The target is a bacterial FeS cluster biogenesis domain-containing protein.

Target sequence: MQTPTVKISKKAKAFIEEKKITDATFDLQELDVAGCCVGVAKEIQTVYRAPADASGYRYFHVDGFHIFVSRKIRILGPLTLTTEGLLWPKRLILDGATVPI

Starting nanobody, numbered sequentially along the chain: EVQLVESGGGLVQAGGSLRLSCAASGFTTYIDSMTWYRQAPGKEREWVAAIYSNGGKFYADSVKGRFTISRDNSKNTVYLQMNSLKPEDTAVYYCNVHVETEYYPDEDYWGQGTQVTVSS

Backbone model:
């Protein structure tokens, strides 16, 4: 399989234009969850800037938008940049990426 | 067989220039990026510059404006043009190739390094 592609949804394009952002970095963040029975909780964090050290990231450039995805994040298939739902402050998310086990 | 061969290192006076090369051979899978790192004695390895298959180029702040990474697709070779060299740039420079795999883990390949020494 060759390089996965990234599509930018209409929702994400509108968000990018409204917030005037040019870069997004998707990082794996470990959460310190007291009382958790096993392991360390993990989530995908979105930061609206390029990483200081690009070596740990996959890089995509789509329609002038720069997307960096931590190599620690599991990619399950084609990626779509979109926004998350209604109840929290909107942020960019990647559909097709997930936390590793 | 997979090989990474760095060359172009040497001794140069501050303000001088060197061009490093990294020739990659034996790779049969997709190469996502080719990267330069450096390591000075007693220090941790430091990222220097990266070039991606889609043409993206990125530099560490400490070398931005002085170093230029480039790639010759016909020879599968990556270059690092180092200008305005400072004694702080003295290190062993390593080439790294990151290979995407369908299954985990991804693989990293490293060259043996080339010494760059910048005298004051």
């Amino acid at each position: 399989m060759q390089t996965p592609t990234v599509k930018i949804s209409k929702k994400a394009k509108a968000f990018i234009e409204e917030k005037k952002i040019t870069d997004a970095t998707f990082d794996l963040q470990e959460l310190d969850v007291a009382g958790c029975c096993v392991g360390v909780a993990k989530e995908i964090q979105t930061v609206y800037r390029a990483p200081a050290d690009a070596s740990g990231y996959r890089y995509f450039h789509v329609d002038g938008f720069h997307i960096f995805v931590s190599r620690k994040i599991r990619i399950l298939g084609p990626l779509t940049l979109t926004t998350e739902g209604l109840l929290w402050p909107k942020r960019l998310i990647l559909d097709g990426a997930t936390v590793p086990i | 067989e997979v090989q990474l061969v760095e060359s172009g290192g040497g001794l140069v006076q501050a303000g001088g220039s060197l061009r490093l090369s990294c020739a990659a051979s034996g790779f049969t899978t997709y190469i996502d990026s080719m990267t330069w790192y450096r390591q000075a004695p007693g220090k941790e390895r430091e990222w220097v510059a990266a070039i991606y298959s889609n043409g993206g180029k990125f530099y560490a702040d400490s070398v931005k404006g002085r170093f230029t990474i480039s790639r010759d697709n016909s020879k599968n070779t990556v270059y690092l043009q180092m200008n305005s060299l400072k004694p702080e740039d003295t290190a062993v420079y390593y080439c790294n190739v990151h290979v995407e795999t369908e299954y985990y883990p991804d693989e990293d390949y490293w060259g043996q390094g080339t010494q760059v020494t910048v005298s004051s």

All structures and effects here are computed, not measured, and come from comparing predicted interfaces.

What happens when the binder's threonine 35 is changed to lysine? The predicted effect is negative. Thr35, in CDR1, only grazes target Ser55, and with lysine there the complex has no reliable pose. A long, charged side chain may not fit in this space.

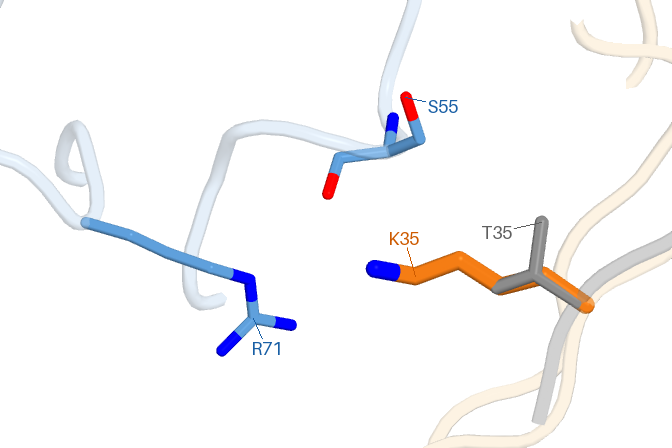
Threonine 35 to lysine, overlaid on the baseline pose near target Ser55 and Arg71, with the old side chain gray, the new orange and the target blue. In every panel, a dashed line is a polar contact in that particular model; the text follows the consensus of the predictions, so the two can differ.

What about tyrosine 104 to arginine, in CDR3? The predicted effect is neutral, so the baseline stays. The tyrosine rests against target Arg74, whereas the arginine just brushes target Arg58, and binder Asp106 gains contact with target Arg71. These shifts may offset each other.

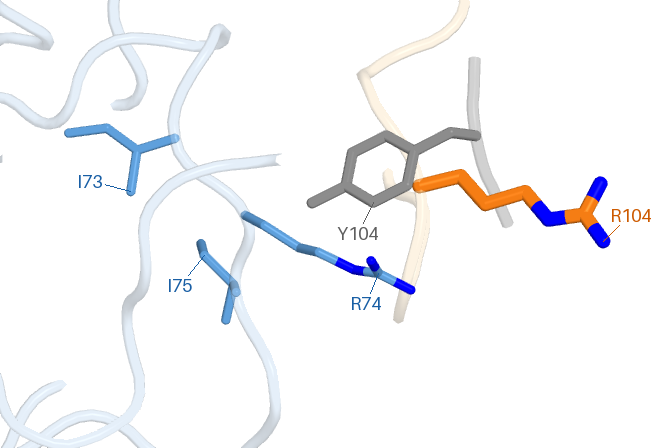
Tyrosine 104 to arginine, beside target Ile73, Arg74 and Ile75.

How does a mutant combining tyrosine 30 to arginine, tyrosine 52 to glutamine and glycine 56 to threonine fare? The predicted effect is strongly negative, and no dependable pose remains. Binder Tyr30 and Gly56 make only glancing contacts. Tyr52, in CDR2, hydrogen-bonds to the backbone of target Ala54 and Tyr57 and lies along target Tyr57, Arg58 and Tyr59. Its loss is the likeliest cause, though this mutant cannot prove it.

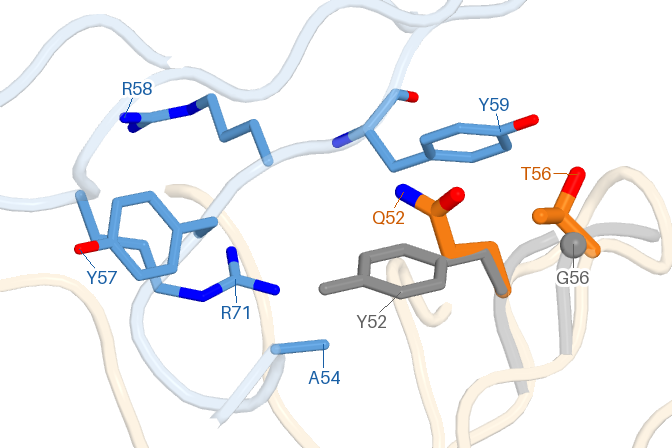
Tyrosine 52 to glutamine and glycine 56 to threonine, overlaid on the baseline pose along target Tyr57 to Tyr59.

What comes of aspartate 32 to proline, phenylalanine 58 to leucine and glutamate 100 to proline? Their predicted effect is sharply negative, with the binder's placement now uncertain. The prolines remove salt bridges to target Arg71 and Arg58, respectively, and leucine replaces a CDR2 ring that sits against target Ala54, Tyr59 and Phe68. Any of these could matter.

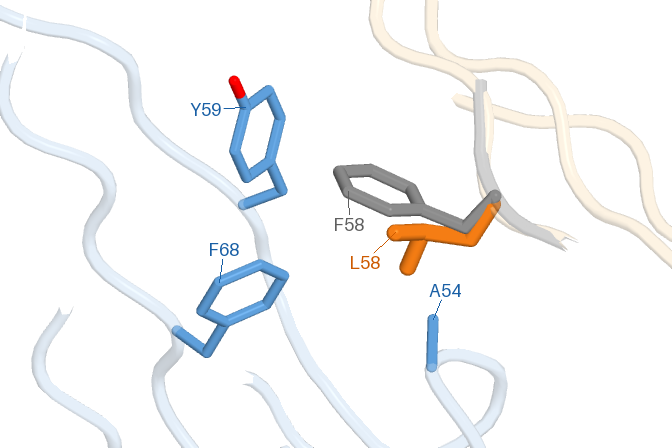
Phenylalanine 58 to leucine, overlaid on the baseline pose by target Ala54, Tyr59 and Phe68.

And tyrosine 52 to methionine alone? A large negative effect is predicted, again without a credible pose. Methionine is hydrophobic but has neither the hydroxyl nor the flat ring that tyrosine offers the target's strand, so greasiness alone seems insufficient.

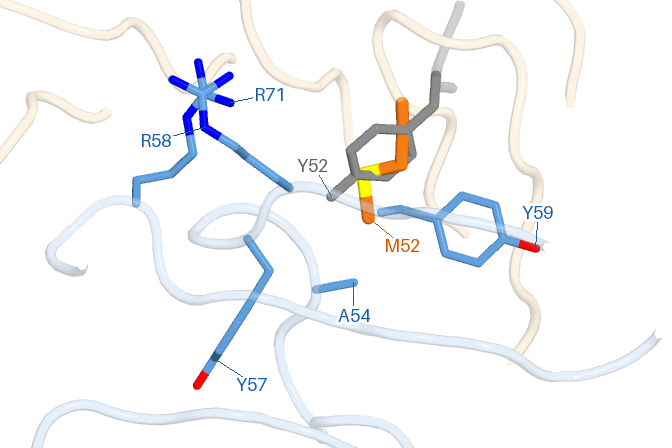
Tyrosine 52 to methionine, near target Ala54 and Tyr57 to Tyr59.

What do tyrosine 30 to glutamate, phenylalanine 58 to valine and tyrosine 104 to phenylalanine do together? The predicted effect is heavily negative, and the pose is lost. Valine probably cannot cover the target's Ala54, Tyr59 and Phe68 patch as a ring does, but the other edits may contribute.

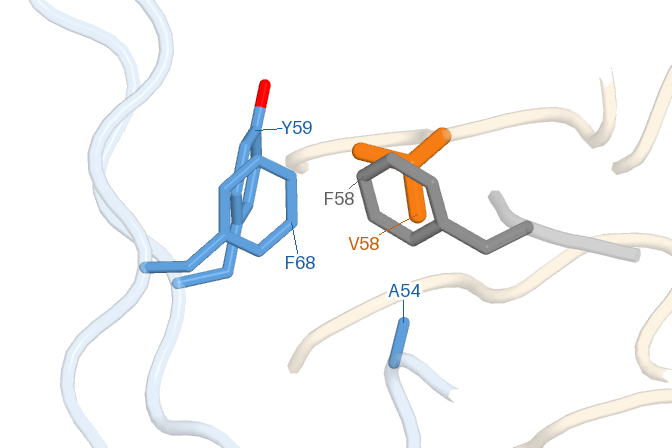
Phenylalanine 58 to valine, facing target Ala54, Tyr59 and Phe68.

How does histidine 98 to tryptophan, in CDR3, turn out? The predicted effect is positive, and this mutant becomes the baseline. Both rings lie against target Arg71, but tryptophan also hydrogen-bonds to the backbone of target Ser55. Its broad face may suit the arginine's flat, charged group better, too. Binder Tyr103 now reaches target Ile75, while framework Trp47 leaves target Ser55.

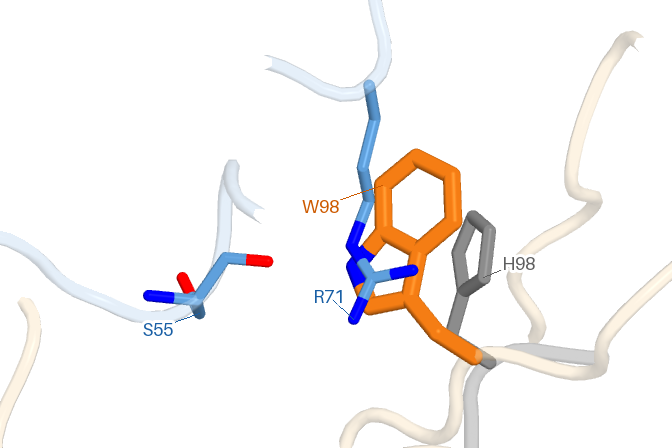
Histidine 98 to tryptophan, with target Ser55 and Arg71.

What follows from threonine 35 to isoleucine, tyrosine 52 to leucine and glycine 56 to phenylalanine? The predicted effect is severely negative, with no trustworthy pose. The mutant removes the ring and hydroxyl at binder position 52 while adding bulk beside target Ser55 and Tyr59. Lost contact and crowding are both plausible.

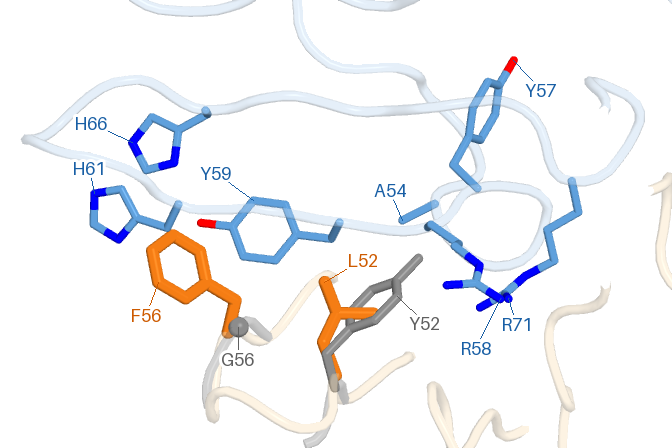
Tyrosine 52 to leucine and glycine 56 to phenylalanine, overlaid on the baseline pose near target Tyr57, Tyr59 and His61.

What if the edits are asparagine 54 to serine, glycine 56 to asparagine and aspartate 106 to valine? The prediction is strongly negative, and the binder finds no settled position. In the baseline, binder Asn54 hydrogen-bonds to the backbone of target Tyr59, and binder Asp106 pairs with target Arg58 and Arg71. Serine may fall short of that bond and valine cannot form salt bridges, but the three edits are not separated here.

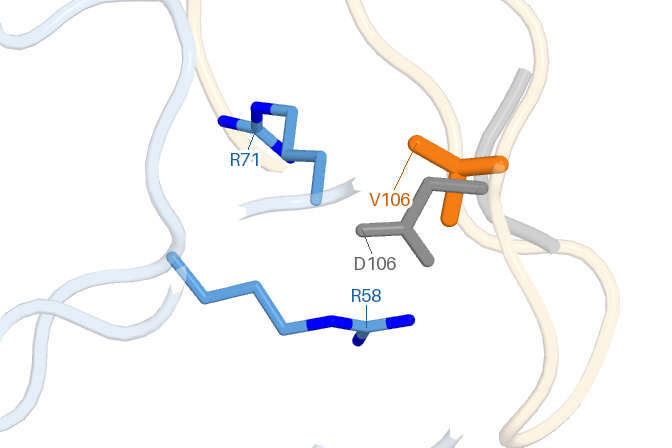
Aspartate 106 to valine, by target Arg58 and Arg71.

How do threonine 29 to serine, tyrosine 52 to phenylalanine and glutamate 100 to tyrosine perform? Their predicted effect is positive, and all three enter the baseline. Binder position 29 makes no lasting contact either way. Phe52 gives up the backbone hydrogen bonds but keeps a ring against target Ala54 and Tyr59. Tyr100 trades a salt bridge to target Arg58 and a hydrogen bond to target Thr3 for packing against target Pro4 and Arg58. Framework Tyr37 gains a hydrogen bond to target Asp53, and binder Tyr103 leaves target Ile75 to Gly77. No single edit can take the credit, but the hydroxyl at position 52 appears dispensable.

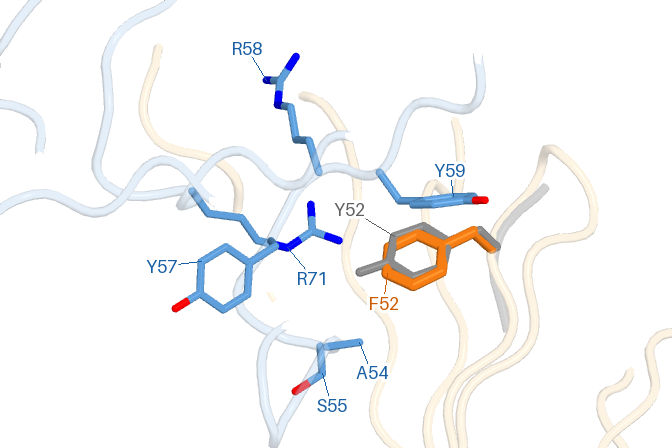
Tyrosine 52 to phenylalanine, near target Ala54 and Tyr57 to Tyr59.

What does phenylalanine 58 to aspartate do? Its predicted effect is very negative, leaving no reliable pose. A small, charged group is probably a poor partner for the nonpolar surface of target Ala54, Tyr59 and Phe68.

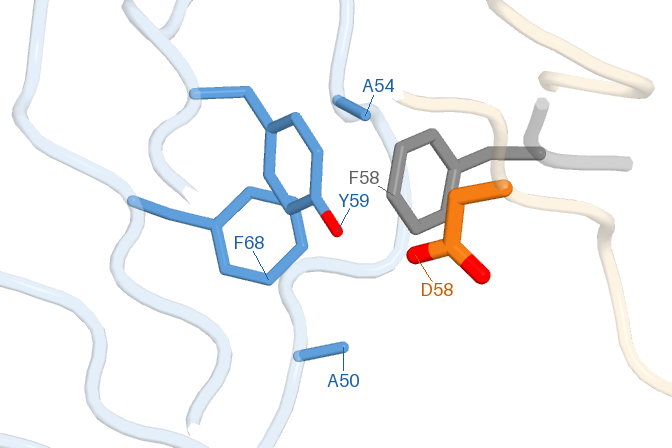
Phenylalanine 58 to aspartate, opposite target Ala54, Tyr59 and Phe68.

And tyrosine 30 to histidine, serine 33 to arginine and asparagine 54 to phenylalanine? Together they have a large negative predicted effect, and the pose becomes uncertain. Binder Tyr30 covers target Met1 and Thr3, while Ser33 hydrogen-bonds to target Arg71, which an arginine might repel. Phenylalanine cannot make the side-chain hydrogen bond that asparagine offers target Tyr59. Their individual shares are unknown.

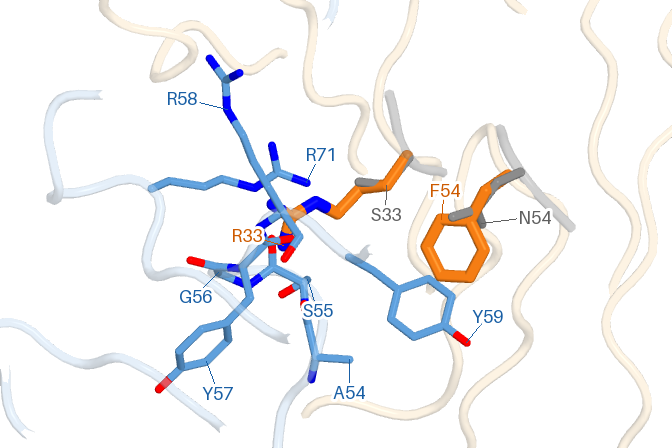
Serine 33 to arginine and asparagine 54 to phenylalanine, overlaid on the baseline pose near target Tyr59 and Arg71.

Where does tyrosine 104 to tryptophan lead? The predicted effect is negligible, and the baseline keeps tyrosine. Both rings contact target Lys72, Ile73, Arg74 and Pro100, and a backbone hydrogen bond simply moves from target Lys72 to Arg71.

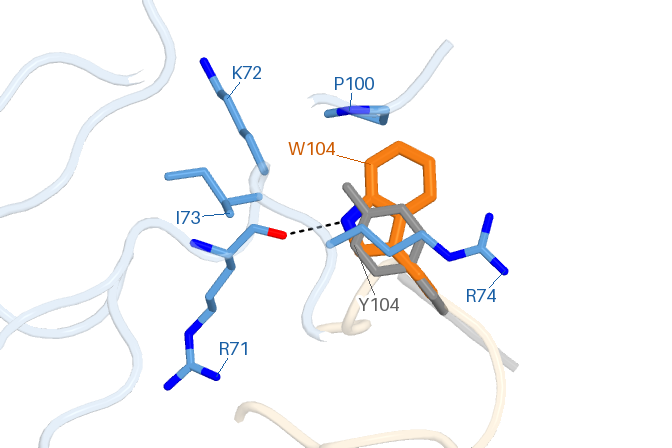
Tyrosine 104 to tryptophan, against target Arg71 to Arg74 and Pro100.

What results from tyrosine 30 to lysine, phenylalanine 52 to tyrosine and aspartate 106 to phenylalanine? The predicted effect is negative. Binder Tyr52 recovers its backbone hydrogen bonds, but Lys30 loses target Met1 and Thr3, and Phe106 touches target Arg58 and Arg71 without salt bridges. The hydrogen bonds from binder Tyr37 to target Asp53 and binder Trp98 to target Ser55 also go. These losses presumably outweigh the gains.

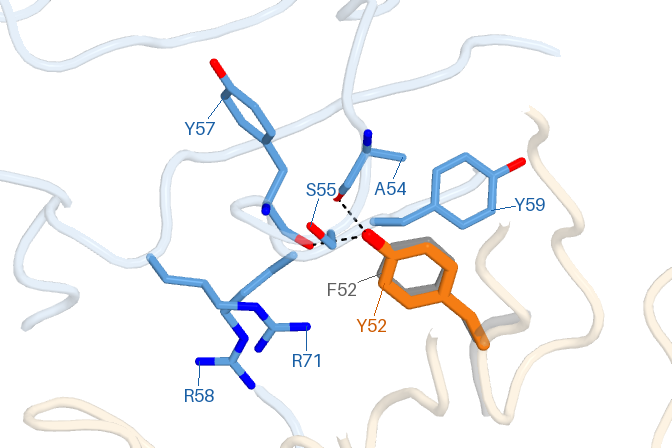
Phenylalanine 52 to tyrosine, beside target Ala54 and Tyr57 to Tyr59.

How does glycine 56 to asparagine behave on its own? The predicted effect is strongly negative. The asparagine touches and hydrogen-bonds to target Tyr59, which glycine only skims, but binder Asn54 loses its bond to that residue's backbone. The CDR2 turn may need glycine's small size or flexibility.

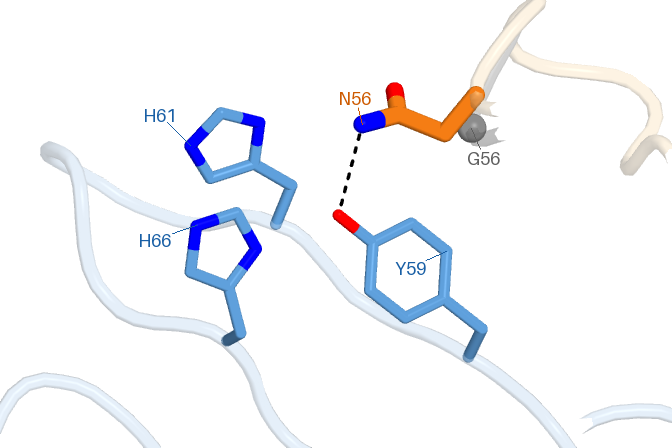
Glycine 56 to asparagine, near target Tyr59, His61 and His66.

What about tyrosine 30 to valine, phenylalanine 58 to leucine and tyrosine 100 to phenylalanine? A steeply negative effect is predicted, with no convincing pose. Two rings disappear, one from target Met1 and Thr3 and one from the patch around target Phe68, while the ring on target Pro4 and Arg58 loses its hydroxyl. The pattern at binder position 58 makes leucine a suspect, without isolating it.

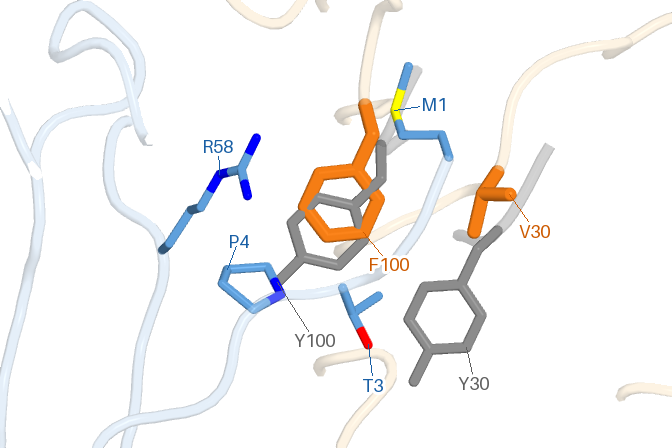
Tyrosine 100 to phenylalanine and tyrosine 30 to valine, with target Met1, Thr3, Pro4 and Arg58.

What happens with phenylalanine 52 to valine? The predicted effect is deeply negative, and the pose does not hold. Valine is probably too short to replace the ring against target Ala54 and Tyr59.

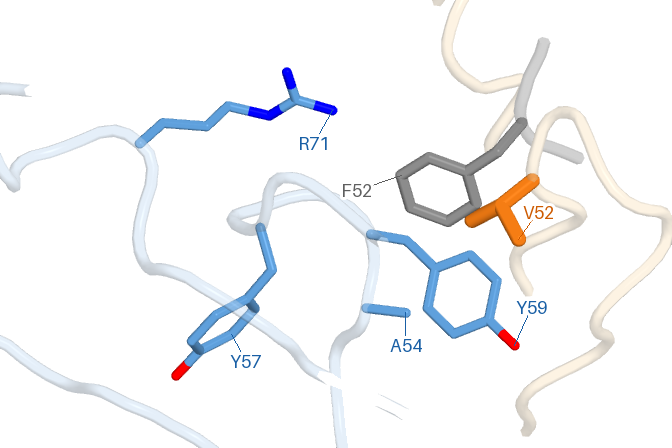
Phenylalanine 52 to valine, by target Ala54, Tyr57 and Tyr59.

And with phenylalanine 52 to leucine? Here too the predicted effect is strongly negative, with no dependable pose. Leucine reaches further than valine but is not flat, which suggests that target Ala54 and Tyr59 call for an aromatic partner.

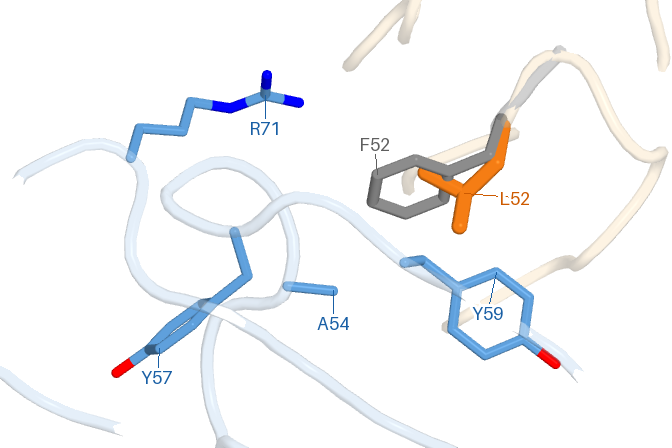
Phenylalanine 52 to leucine, overlaid on the baseline pose by target Ala54, Tyr57 and Tyr59.

What does proline 105 to glutamate, in CDR3, bring? The predicted effect is positive, and the edit joins the baseline. Neither residue touches the target consistently, so direct contacts do not explain it. Binder Trp47 shifts from target Ala52 onto Ala54 and Ser55, and binder Phe52 gains target Tyr57, while binder Thr35 and Tyr37 lose contacts with target Ser55 and Asp53, respectively. A freer loop, or negative charge near the target's arginines, might help.

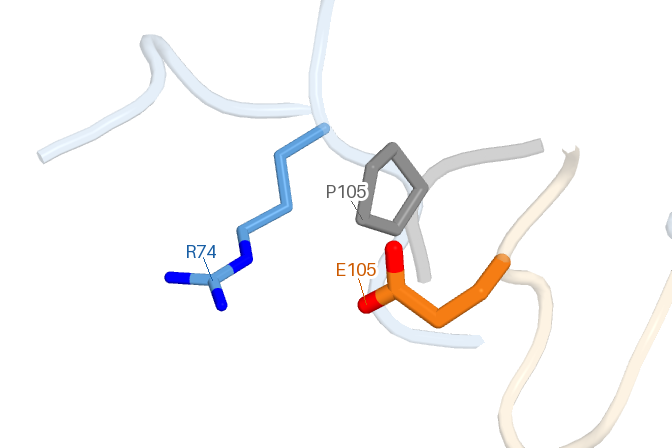
Proline 105 to glutamate, near target Arg74.

The best design carries Ser29, Phe52, Trp98, Tyr100 and Glu105. It is predicted to be far better than the start, with a confidently modelled interface.

Final sequence: EVQLVESGGGLVQAGGSLRLSCAASGFTSYIDSMTWYRQAPGKEREWVAAIFSNGGKFYADSVKGRFTISRDNSKNTVYLQMNSLKPEDTAVYYCNVWVYTEYYEDEDYWGQGTQVTVSS

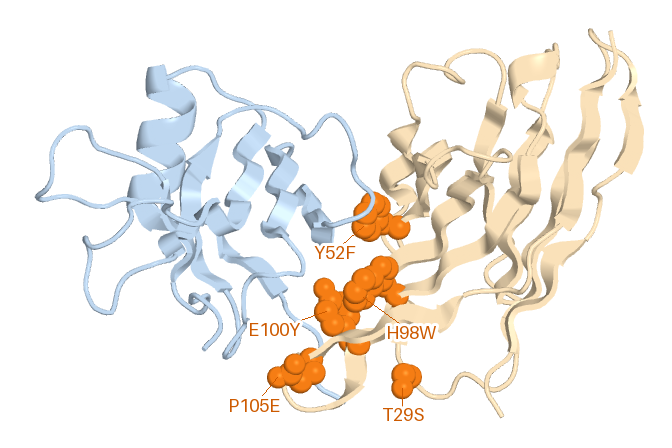
The final complex, with the target pale blue, the binder pale orange and the changed side chains as orange spheres.

For this target, the predictions favor aromatic rings at binder positions 52 and 58, covering target Tyr57 to Tyr59, Ala54 and Phe68. They also favor keeping binder Asn54 bonded to the target's backbone, with glycine at 56. Target Arg58 and Arg71 are met by acids and rings: binder Asp32 and Asp106 form salt bridges, Ser33 adds a hydrogen bond, and Trp98 and Tyr100 supply flat surfaces. Framework Tyr37 and Trp47 hold the target's Asp53 to Ser55 loop, and binder Tyr30 covers its N-terminus. Binder position 104 tolerates some variety, and glutamate is preferred to proline at 105. The predictions argue against nonaromatic residues at 52, lysine at 35, aspartate at 58 and asparagine at 56. Less certainly, since these edits come only in combinations, they also discourage aliphatic residues at 58 and removing the acids at 32 and 106.